# DUF2505 family protein: an antibody interface, one swap at a time

The target is a DUF2505 family protein from Actinomycetes.

Target sequence: MPQFTVQLNVNGPASAVWALLTDDAFLEDLYRNRLQYVQWSVTARRTAPEGDLIREVALIPPMNAPAPVRKLLGSGFRETEESRFDPQQLTWTWRRIPSTMADKITEEGRVRVEEAADGSSRLIAETTIECKVFGVGGLMESTAEKHSRHDWETLGEALGQRLAEGTS

Starting antibody, heavy and light variable domains: VH: EVQLVESGGDLVKPGGSLKLSCAASRFTFDDYDMSWVRQTPDKRLEWVATIRSKGSNKYYPDSVKGRFTISRDNAKNTLYLQMSSLRSEDTAMYYCARWKDGFFDYWGQGTSVTVSS VL: DVVMTQTPLSLPVSLGDQASISCRSSQSLDEGGGPNFLHWYLQKPGQSPKVLMYKPSNPASGVSDRFSGSGSGTDFTLKISRVEAEDLGVYFCSQFSFESLTFGAGTKLELK

In silico complex, binder last:
């Protein structure tokens, strides 16, 4: 099954978490400086008539992958992320479109935030990663899941640090 | 020390069906993609099917696509090949093989399939 | 579809001879960088195939240092420095190129 879930505990209310998750400057700092992305650049941002935030990002991740996966993706690998925040349902959905093999690679997800009884929040990220490529697609999927989990965990740390700064 | 044991090979008429099995032991079966490879009477080798370690995707050459189905039962450490619409050109020794990043690192002893009128 | 051409198809030898087997692909196996997915198998009489060399130059576990594999792109060679009786059988090359997995027709190494 190519879907997995990451749950992150963050010490702050859901509204504060969403303010950071929709803050392009916060995310750019995370991806460029903490996650070592070669590129993370917002290329489009607009509000749809129904109020949803629609954003596109050009990104080049660090290529920390086994040799077969690097050979599959190539040295020029990059992605475009399309995402949508629904302010009525309080959900963030996203999809990444790779520069190569877009018909065989699916990378997409959904984020929601729940407040816990102690006033903290739980960010729930559901991610789908599927690579239909013969032979090494499974290795690509497991490599991408490992990196995705690391990226989400780092996001959780960054959220906690920023929220602590804001309340002190 | 990896052990792969095929079974289910038989004589069948054209248009018939047959299901092959491969019992795997002495390795963590659900960590590995698994394949079937056949050797025809002229001794040529032909890849037949590959299935991912968790069963999520299956791959076939055009020569068998639509007629053969690879499957696995990870609880039983068993790989299967369901063959249908069999033809004389499917006559071969069928090997179960473990896939490793582009090659087959372990092979079973094979099970013989003959398709003849 | 990538076609693998082996030469010779039959290689008669005496024990102690040096032997050389060629494998040529119809398309380059260098695409994307990294190792070429070109591999060698030996099928001894009455046995199933067994991996011998992978990513052309890497010996499988237990393979004698008398075997060496080389090549890149379209042209690959397997060499045996001193043939022993246990080396007799059929040698197959194979390639994997993400869309295709194919074998050569085999080279039979046999006594004169």
């Amino acid at each position: 099954m190519p879907q997995f879930t990451v749950q992150l505990n963050v010490n702050g209310p859901a509204s504060a978490v969403w303010a950071l998750l929709t803050d392009d400057a916060f995310l750019e700092d995370l991806y460029r400086n903490r996650l070592q992305y070669v590129q993370w650049s917002v290329t489009a941002r607009r509000t749809a008539p129904e109020g949803d935030l629609i954003r596109e990002v050009a990104l080049i991740p660090p290529m920390n992958a086994p040799a077969p996966v690097r050979k599959l993706l190539g040295s020029g690998f990059r992605e475009t992320e399309e995402s949508r925040f629904d302010p009525q349902q309080l959900t963030w959905t996203w999809r990444r479109i790779p520069s190569t093999m877009a018909d065989k690679i699916t990378e997409e997800g959904r984020v929601r935030v729940e407040e816990a009884a102690d006033g903290s929040s739980r960010l729930i990220a559901e991610t789908t990663i599927e690579c239909k490529v013969f032979g090494v697609g499974g290795l690509m999927e497991s490599t991408a899941e490992k990196h995705s989990r690391h990226d989400w965990e780092t996001l959780g740390e960054a959220l906690g640090q920023r929220l602590a700064e804001g309340t002190s | 020390e990896v052990q792969l044991v095929e079974s289910g090979g038989d004589l069948v008429k054209p248009g018939g069906s047959l299901k092959l099995s491969c019992a795997a032991s002495r390795f963590t079966f659900d960590d590995y993609d698994m394949s079937w490879v056949r050797q025809t009477p002229d001794k040529r080798l032909e890849w037949v099917a590959t299935i991912r370690s968790k069963g999520s995707n299956k791959y076939y050459p055009d020569s068998v696509k639509g007629r053969f189905t690879i499957s696995r039962d990870n609880a039983k450490n068993t790989l299967y090949l369901q063959m249908s619409s069999l033809r004389s050109e499917d006559t071969a020794m069928y090997y179960c093989a473990r896939w490793k990043d582009g090659f087959f690192d372990y092979w079973g002893q094979g099970t013989s399939v003959t398709v003849s009128s | 579809d990538v076609v693998m051409t082996q030469t010779p198809l039959s290689l008669p030898v005496s024990l102690g001879d040096q032997a050389s087997i060629s494998c040529r692909s119809s398309q380059s196996l260098d695409e994307g960088g990294g190792p070429n997915f070109l591999h060698w198998y030996l099928q001894k009489p009455g046995q199933s195939p067994k991996v011998l060399m992978y990513k052309p130059s890497n010996p499988a576990s237990g393979v004698s240092d008398r075997f060496s594999g080389s090549g890149s792109g379209t042209d690959f060679t397997l060499k045996i420095s001193r043939v022993e009786a246990e080396d007799l059988g059929v040698y197959f090359c194979s390639q994997f190129s993400f869309e295709s997995l194919t074998f050569g027709a085999g080279t039979k190494l046999e006594l004169k």

Everything below, structures and binding outcomes alike, is predicted from computed models of the antibody on its target, not measured. Residues are numbered sequentially along each chain.

## CDR-H2, CDR-L1 and CDR-H1

Q: How would heavy Arg52Tyr together with light Glu31Asp change the binder's engagement with the target?

A: The pair is predicted to weaken engagement, so the starting design remains the current lead. Arg52, in CDR-H2, forms a salt bridge with target Glu141, hydrogen-bonds to the backbone of target Cys131 and Val133, and packs against Gly137 and Gly138. Glu31, in CDR-L1, offers a backbone hydrogen bond to target Lys71. The model finds no reliable placement for the variant, so its new contacts can't be read. Tyrosine has no charge to offer Glu141, which probably hurts, but the round doesn't separate the two swaps.

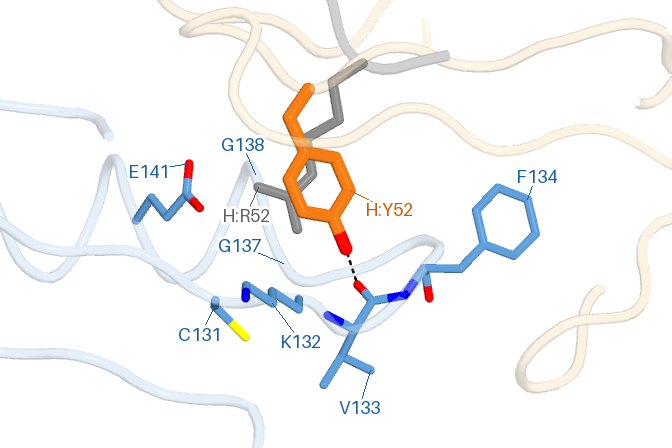
Heavy Arg52Tyr near target Cys131, Lys132, Val133, Phe134, Gly137, Gly138 and Glu141, with the old side chain in gray, the new one in orange and the target's residues in blue. Here and below, any dashes link polar atoms that lie close in one sampled model; the discussion ignores those that don't recur across predictions.

Q: With light Glu31Tyr and light Pro35Asp, is binding to the target tightened or loosened?

A: Loosened, and by a wide margin in the prediction; neither swap is kept. Both residues belong to CDR-L1, and in the current lead both reach target Lys71 through backbone hydrogen bonds. The variant's placement is again too uncertain to interpret. Since those bonds don't use the side chains, the contacts alone can't say why the pair fares so badly, or which swap matters more.

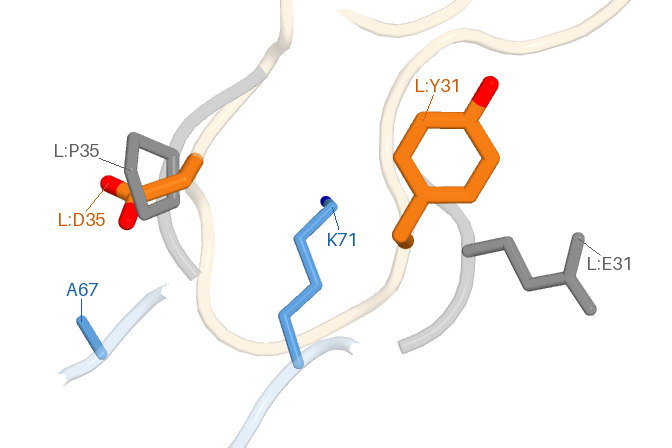
Light Glu31Tyr and Pro35Asp, laid onto the earlier design's pose, near target Ala67 and Lys71.

Q: Could you kindly advise me whether heavy Asp33Ser weakens or strengthens the grip of this binder on the target?

A: It weakens it greatly, according to the prediction, and Asp33 stays. This CDR-H1 residue makes only slight contact with target Gly135, and the model gives no dependable position for the serine version. Serine is smaller and lacks aspartate's negative charge, but so large a loss isn't explained by so small a contact.

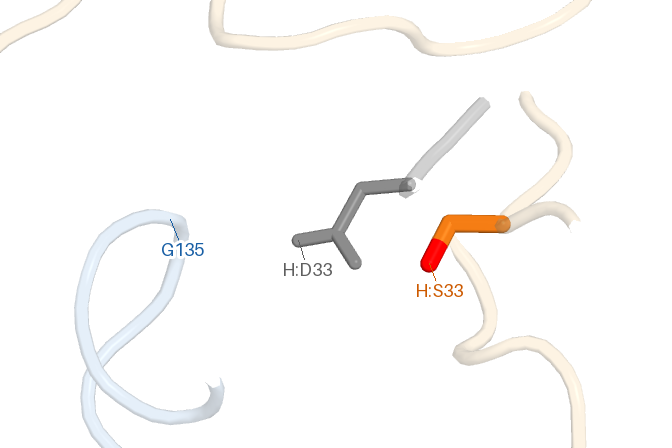
Heavy Asp33Ser near target Gly135.

Q: How would light Gly32Lys together with light Gly33Glu change the binder's engagement with the target?

A: The pair is predicted to strengthen engagement, and both swaps carry forward into a new current lead. In CDR-L1, Gly32 only grazes target Lys71, while Gly33 gives it a backbone hydrogen bond. Afterward Lys32 has no lasting contact, and Glu33 loses that bond but comes lightly against target Arg70, Lys71 and Ser75. A negative charge near Arg70 and Lys71 may help. That is an inference, and the round can't divide the credit.

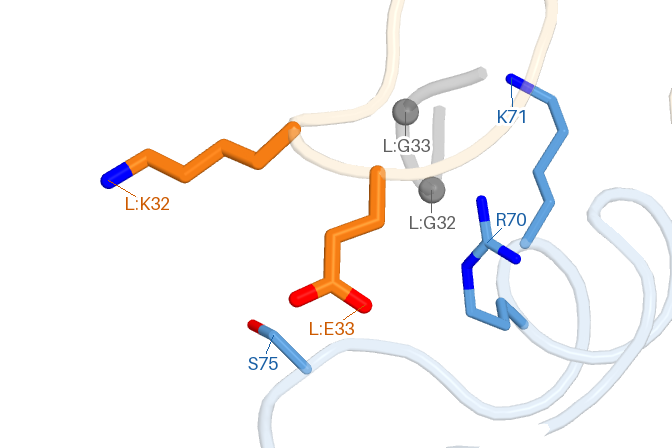
Light Gly32Lys and Gly33Glu near target Arg70, Lys71 and Ser75.

## CDR-L3 and CDR-H1

Q: With light Phe98Leu, is binding to the target tightened or loosened?

A: Loosened, and heavily, by the model's reckoning; Phe98 is retained. In CDR-L3, Phe98 packs against target Lys71, Leu72, Val133 and Val136. Leu98 keeps no steady contact with any of them. Other contacts go too: heavy Arg52 on Gly138, the light Pro35 backbone bond to Lys71, and light Phe37 on Lys71. Leucine is also greasy, but it is smaller and has no aromatic ring, so it probably fills this spot poorly.

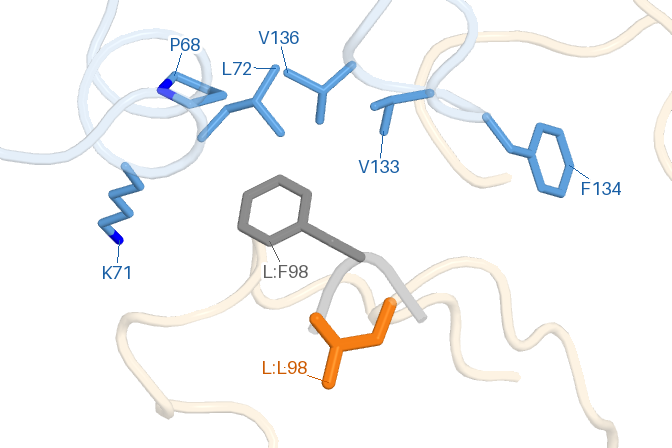
Light Phe98Leu near target Pro68, Lys71, Leu72, Val133, Phe134 and Val136.

Q: Could you kindly advise me whether light Phe96Tyr together with light Leu101Tyr weakens or strengthens the grip of this binder on the target?

A: It strengthens the predicted grip by a large margin, and both tyrosines join the current lead. Both positions are in CDR-L3. Phe96 packs on target Phe134 and Gly135; Tyr96 keeps that packing, adds Val136, and gains side-chain hydrogen bonds to the backbone of Phe134 and Val136. Position 101 packs on Phe134 before and after. Light Pro35 also settles against Lys71. Tyrosine's added polarity at position 96 is a likely contributor, though the two swaps aren't tested apart.

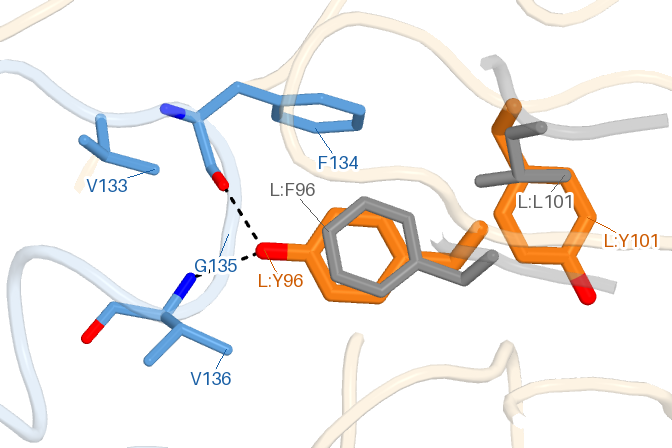
Light Phe96Tyr and Leu101Tyr near target Val133, Phe134, Gly135 and Val136.

Q: How would heavy Asp33Gly change the binder's engagement with the target?

A: It is predicted to weaken engagement, so Asp33 stays once more. The slight CDR-H1 contact with target Gly135 disappears, and heavy Trp99, in CDR-H3, stops packing on target Phe134. Glycine removes the side chain and its charge altogether. As with serine, the loss suggests that Asp33 matters beyond its own meager contact, but the contacts don't show how.

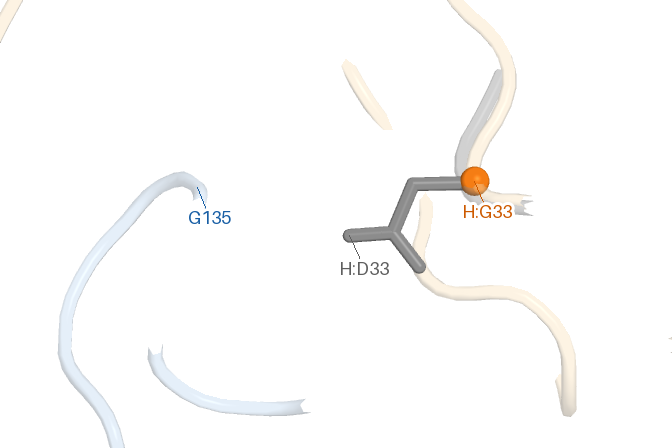
Heavy Asp33Gly near target Gly135.

Q: With light Tyr96Leu, is binding to the target tightened or loosened?

A: Loosened, the prediction says, and Tyr96 remains. Leu96 still packs on target Phe134 and Gly135, but the hydrogen bonds to the backbone of Phe134 and Val136 vanish, as does the packing on Val136. Heavy Arg52 leaves Gly138, heavy Trp99 leaves Phe134, and light Leu29 drops its backbone bond to Lys71. There are gains: heavy Asn57 bonds to Glu130 and packs on Lys132, and light Pro35 reaches Val136. They don't make up the difference. Leucine's side chain can't hydrogen-bond, which is the likeliest reason.

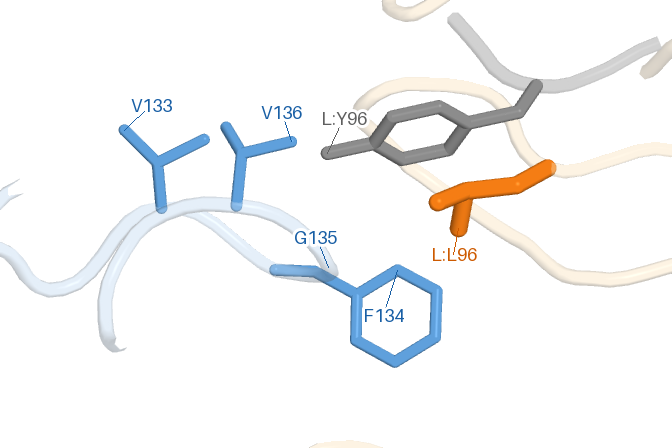
Light Tyr96Leu near target Val133, Phe134, Gly135 and Val136.

## CDR-L1 beside CDR-H3 and CDR-H2

Q: Could you kindly advise me whether light Lys32Gln weakens or strengthens the grip of this binder on the target?

A: Neither; the predicted grip is essentially unchanged, and the current lead keeps Lys32. In this lead, the CDR-L1 lysine makes a backbone hydrogen bond to target Lys71, packs on it, and uses its side chain to bond to the backbone of Leu72. Gln32 keeps only the backbone bond to Lys71. The lost side-chain contacts therefore seem to count for little, and a positive charge here doesn't look essential.

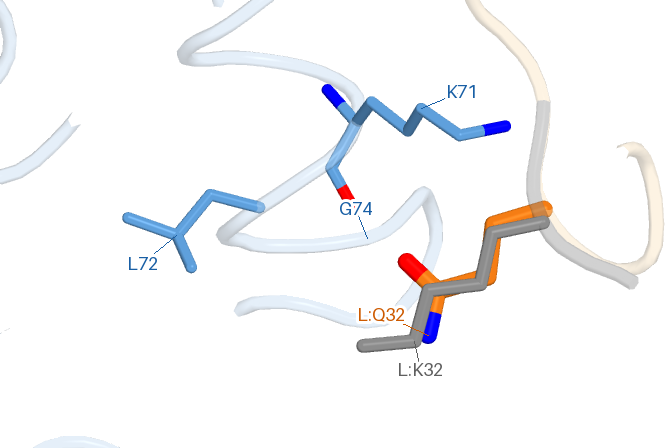
Light Lys32Gln near target Lys71, Leu72 and Gly74.

Q: How would heavy Trp99Phe together with light Lys32Gly change the binder's engagement with the target?

A: The pair is predicted to weaken engagement, and neither swap is adopted. In CDR-H3, Phe99 still packs on target Phe134 and Gly135 but loses tryptophan's side-chain hydrogen bond to the backbone of Gly135. In CDR-L1, Gly32 merely brushes Lys71. Light Glu31 and Glu33 gain backbone bonds to Lys71, and Glu33 forms a salt bridge with Arg70, yet heavy Arg52 loses its packing on Gly137 and Gly138, and light Pro35 its packing on Lys71. Phenylalanine's inability to replace the lost hydrogen bond may matter, but the swaps aren't separated.

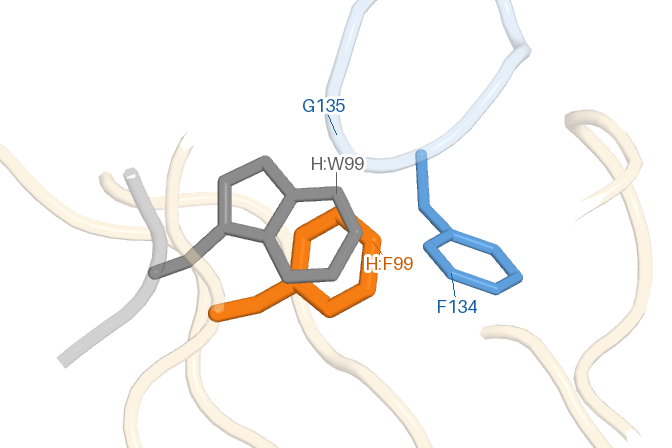
Heavy Trp99Phe near target Phe134 and Gly135.

Q: With heavy Tyr59Thr and light Asp30Leu, is binding to the target tightened or loosened?

A: Loosened, as the model sees it, so both original residues stay. Tyr59, in CDR-H2, packs on target Lys132, Val133 and Phe134 and hydrogen-bonds to the backbone of Lys132. Thr59 keeps only Phe134. In CDR-L1, position 30 just touches Lys71 either way. Light Pro35 also loses Lys71 and light Tyr96 loses Gly135, while heavy Asn57 gains packing on Lys132. Threonine is small and has no ring, which fits the lost packing, although Asp30Leu may contribute too.

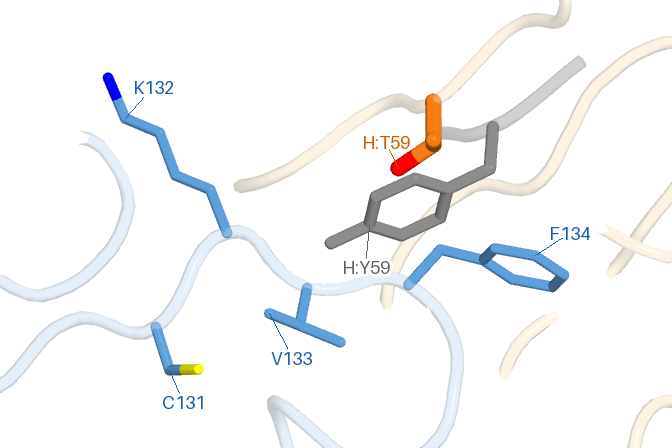
Heavy Tyr59Thr near target Cys131, Lys132, Val133 and Phe134.

## CDR-L3, CDR-H2 and the CDR-L1 loop

Q: Could you kindly advise me whether light Ser100Pro together with light Tyr101Phe weakens or strengthens the grip of this binder on the target?

A: It weakens the predicted grip severely, and the current lead is untouched. Both residues are in CDR-L3: Ser100 lightly meets target Phe134, and Tyr101 packs on it. The variant can't be placed with any confidence, so there are no new contacts to compare. Proline is rigid and might disturb the loop, but that is a guess, and Tyr101Phe can't be ruled out as a cause.

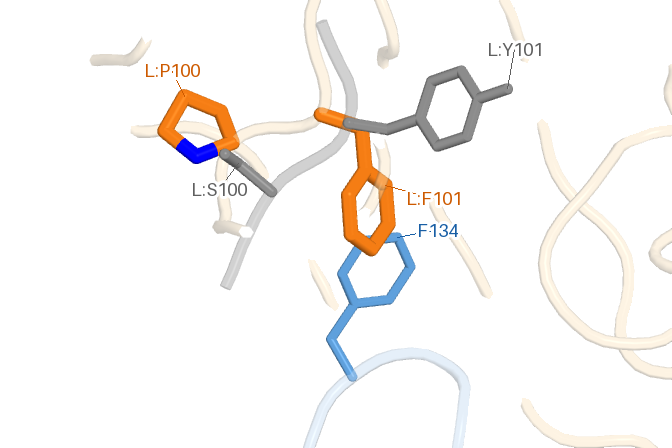
Light Ser100Pro and Tyr101Phe, laid onto the earlier design's pose, near target Phe134.

Q: How would heavy Tyr59Phe together with light Phe98Val change the binder's engagement with the target?

A: The pair is predicted to weaken engagement drastically; neither goes forward. Heavy Phe59 keeps all of tyrosine's packing on target Lys132, Val133 and Phe134 but loses the hydrogen bond to the Lys132 backbone. Light Val98 packs only on Val133, giving up Lys71, Leu72 and Val136. Light Lys32 loses its contacts with Lys71 and Leu72, while light Glu33 gains a salt bridge with Arg70. Valine is much smaller than phenylalanine, so lost packing at 98 is a plausible cause, in line with the earlier leucine result, but this round doesn't isolate it.

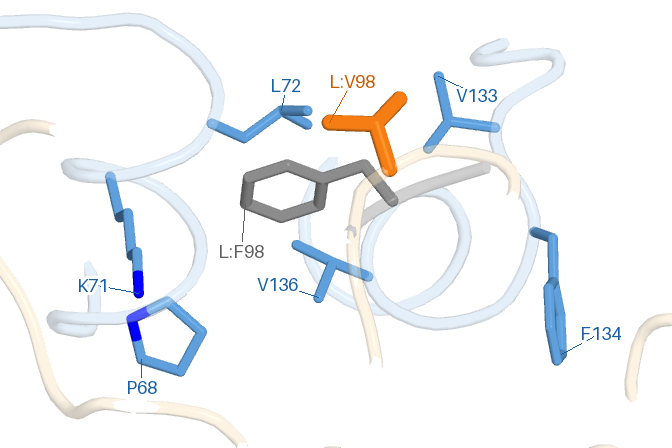
Light Phe98Val near target Pro68, Lys71, Leu72, Val133, Phe134 and Val136.

Q: With heavy Asp33Ser and light Gly34Pro, is binding to the target tightened or loosened?

A: Loosened, on the model's evidence, and both swaps are dropped. Heavy Ser33 has no steady contact with the target, and light position 34, in CDR-L1, only skims Lys71 before and after. Nearby, light Lys32 loses its backbone bond to Lys71 and its packing there, and heavy Arg52 loses Gly138; light Glu33 gains a backbone bond to Lys71. Asp33Ser alone fared badly on the earlier lead, so it may be to blame here, but Gly34Pro's share remains unknown.

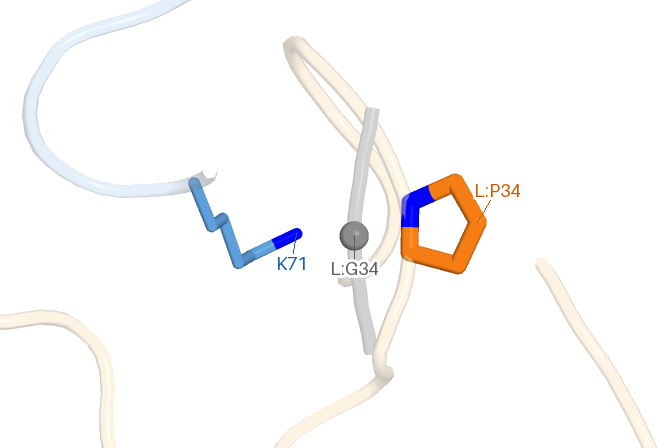
Light Gly34Pro near target Lys71.

Q: Could you kindly advise me whether light Phe37Tyr weakens or strengthens the grip of this binder on the target?

A: Neither, by the prediction: the grip is about the same, and Phe37 stays in the current lead. This CDR-L1 residue packs on target Pro68 and Lys71; Tyr37 keeps Lys71 but not Pro68, and light Tyr96 loses its packing on Val136. Both side chains are large and aromatic, which probably explains why the exchange is tolerated.

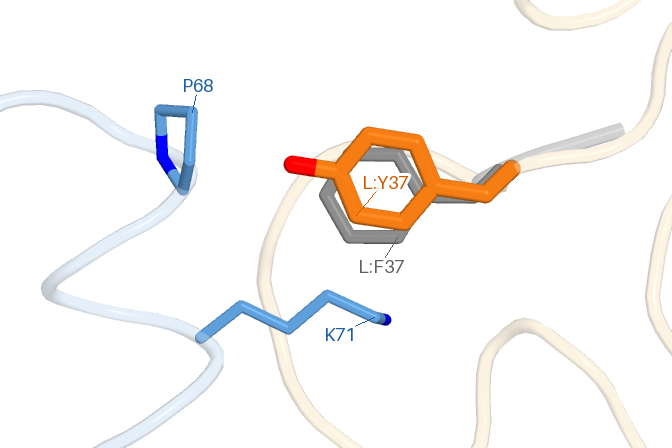
Light Phe37Tyr near target Pro68 and Lys71.

## CDR-H3 and CDR-L3

Q: How would heavy Gly102Phe change the binder's engagement with the target?

A: It is predicted to strengthen engagement, and Phe102 enters the new current lead. Gly102, in CDR-H3, has no steady contact with the target. Phe102 packs on target Pro68, Gly135, Val136 and Leu139. The cost is modest: heavy Arg52 loses Gly138, and light Tyr96 loses its packing on Val136. A large nonpolar ring suits this mostly nonpolar group of target residues, which likely accounts for the gain.

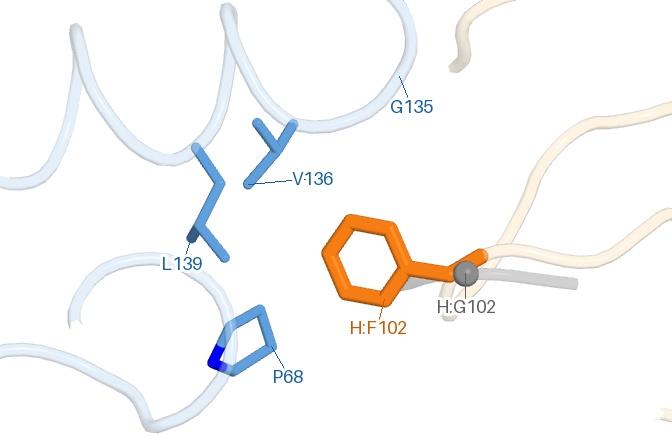
Heavy Gly102Phe near target Pro68, Gly135, Val136 and Leu139.

Q: With heavy Phe102Ser and light Tyr96Phe, is binding to the target tightened or loosened?

A: Loosened, and very much so in the prediction, so both aromatic residues stay. Heavy Ser102 loses every contact that Phe102 makes. Light Phe96 packs on target Phe134 and Val136 but gives up the side-chain hydrogen bonds to the backbone of those two residues, along with Gly135. Light Tyr101 no longer packs on Phe134, though heavy Arg52 regains Gly138. Serine is too small to replace the ring, and phenylalanine can't replace tyrosine's hydrogen bonds; either loss could weigh most.

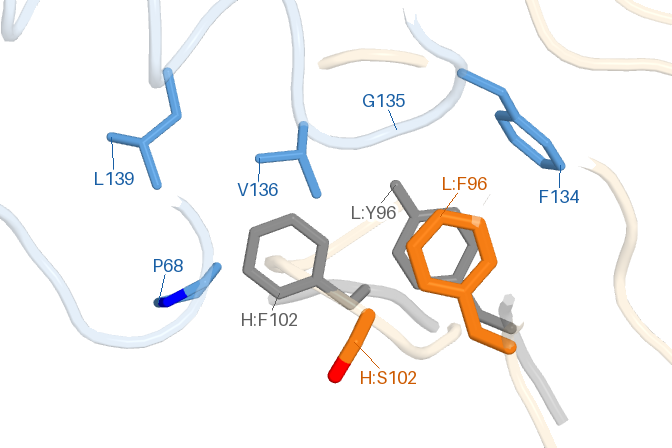
Heavy Phe102Ser and light Tyr96Phe near target Pro68, Phe134, Gly135, Val136 and Leu139.

## The final design

The overall best is the lead that gained heavy Gly102Phe. It also carries light Gly32Lys, Gly33Glu, Phe96Tyr and Leu101Tyr, and is predicted to bind far better than the start.

Final antibody, heavy and light variable domains: VH: EVQLVESGGDLVKPGGSLKLSCAASRFTFDDYDMSWVRQTPDKRLEWVATIRSKGSNKYYPDSVKGRFTISRDNAKNTLYLQMSSLRSEDTAMYYCARWKDFFFDYWGQGTSVTVSS VL: DVVMTQTPLSLPVSLGDQASISCRSSQSLDEKEGPNFLHWYLQKPGQSPKVLMYKPSNPASGVSDRFSGSGSGTDFTLKISRVEAEDLGVYFCSQYSFESYTFGAGTKLELK

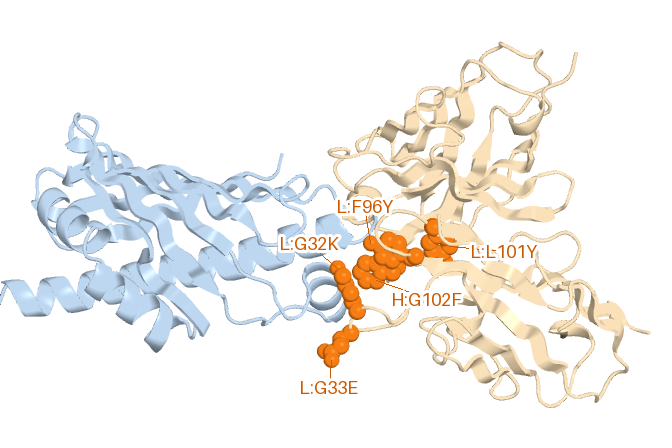
The whole final complex, with the target in pale blue, the binder in pale orange, and the side chains that differ from the start as orange spheres.

## What this target wants from a binder

The predictions favor large aromatic side chains against the target's nonpolar surface around Pro68, Leu72, Val133, Phe134, Val136 and Leu139. Light Phe98 is the clearest case: leucine alone costs a great deal, and valine fails in a paired round. Heavy position 102 favors phenylalanine over glycine. Light position 37 needs an aromatic ring less specifically, since phenylalanine and tyrosine fare alike.

They also favor side chains that pack and hydrogen-bond to the target's backbone at once. Light Tyr96 does both, and leucine there is worse. Heavy Tyr59 and Trp99 follow the same pattern, but their replacements were tested only alongside other swaps. So were those at light Tyr101, which is best left as tyrosine until tested alone.

Charge calls for more caution. Heavy Arg52 pairs with target Glu141 and seems worth keeping, though its only replacement came with a second swap. Heavy Asp33 should stay: serine and glycine each hurt on their own, for reasons the contacts don't reveal. In CDR-L1, lysine at 32 and glutamate at 33 help as a pair, yet glutamine serves about as well at 32.

What to avoid, on these predictions, is shrinking the aromatic residues in CDR-L3 or CDR-H3, or removing heavy Asp33. Swaps at light Glu31, Pro35, Gly34 and Ser100 also appear only in losing combinations, so they are risks rather than settled faults.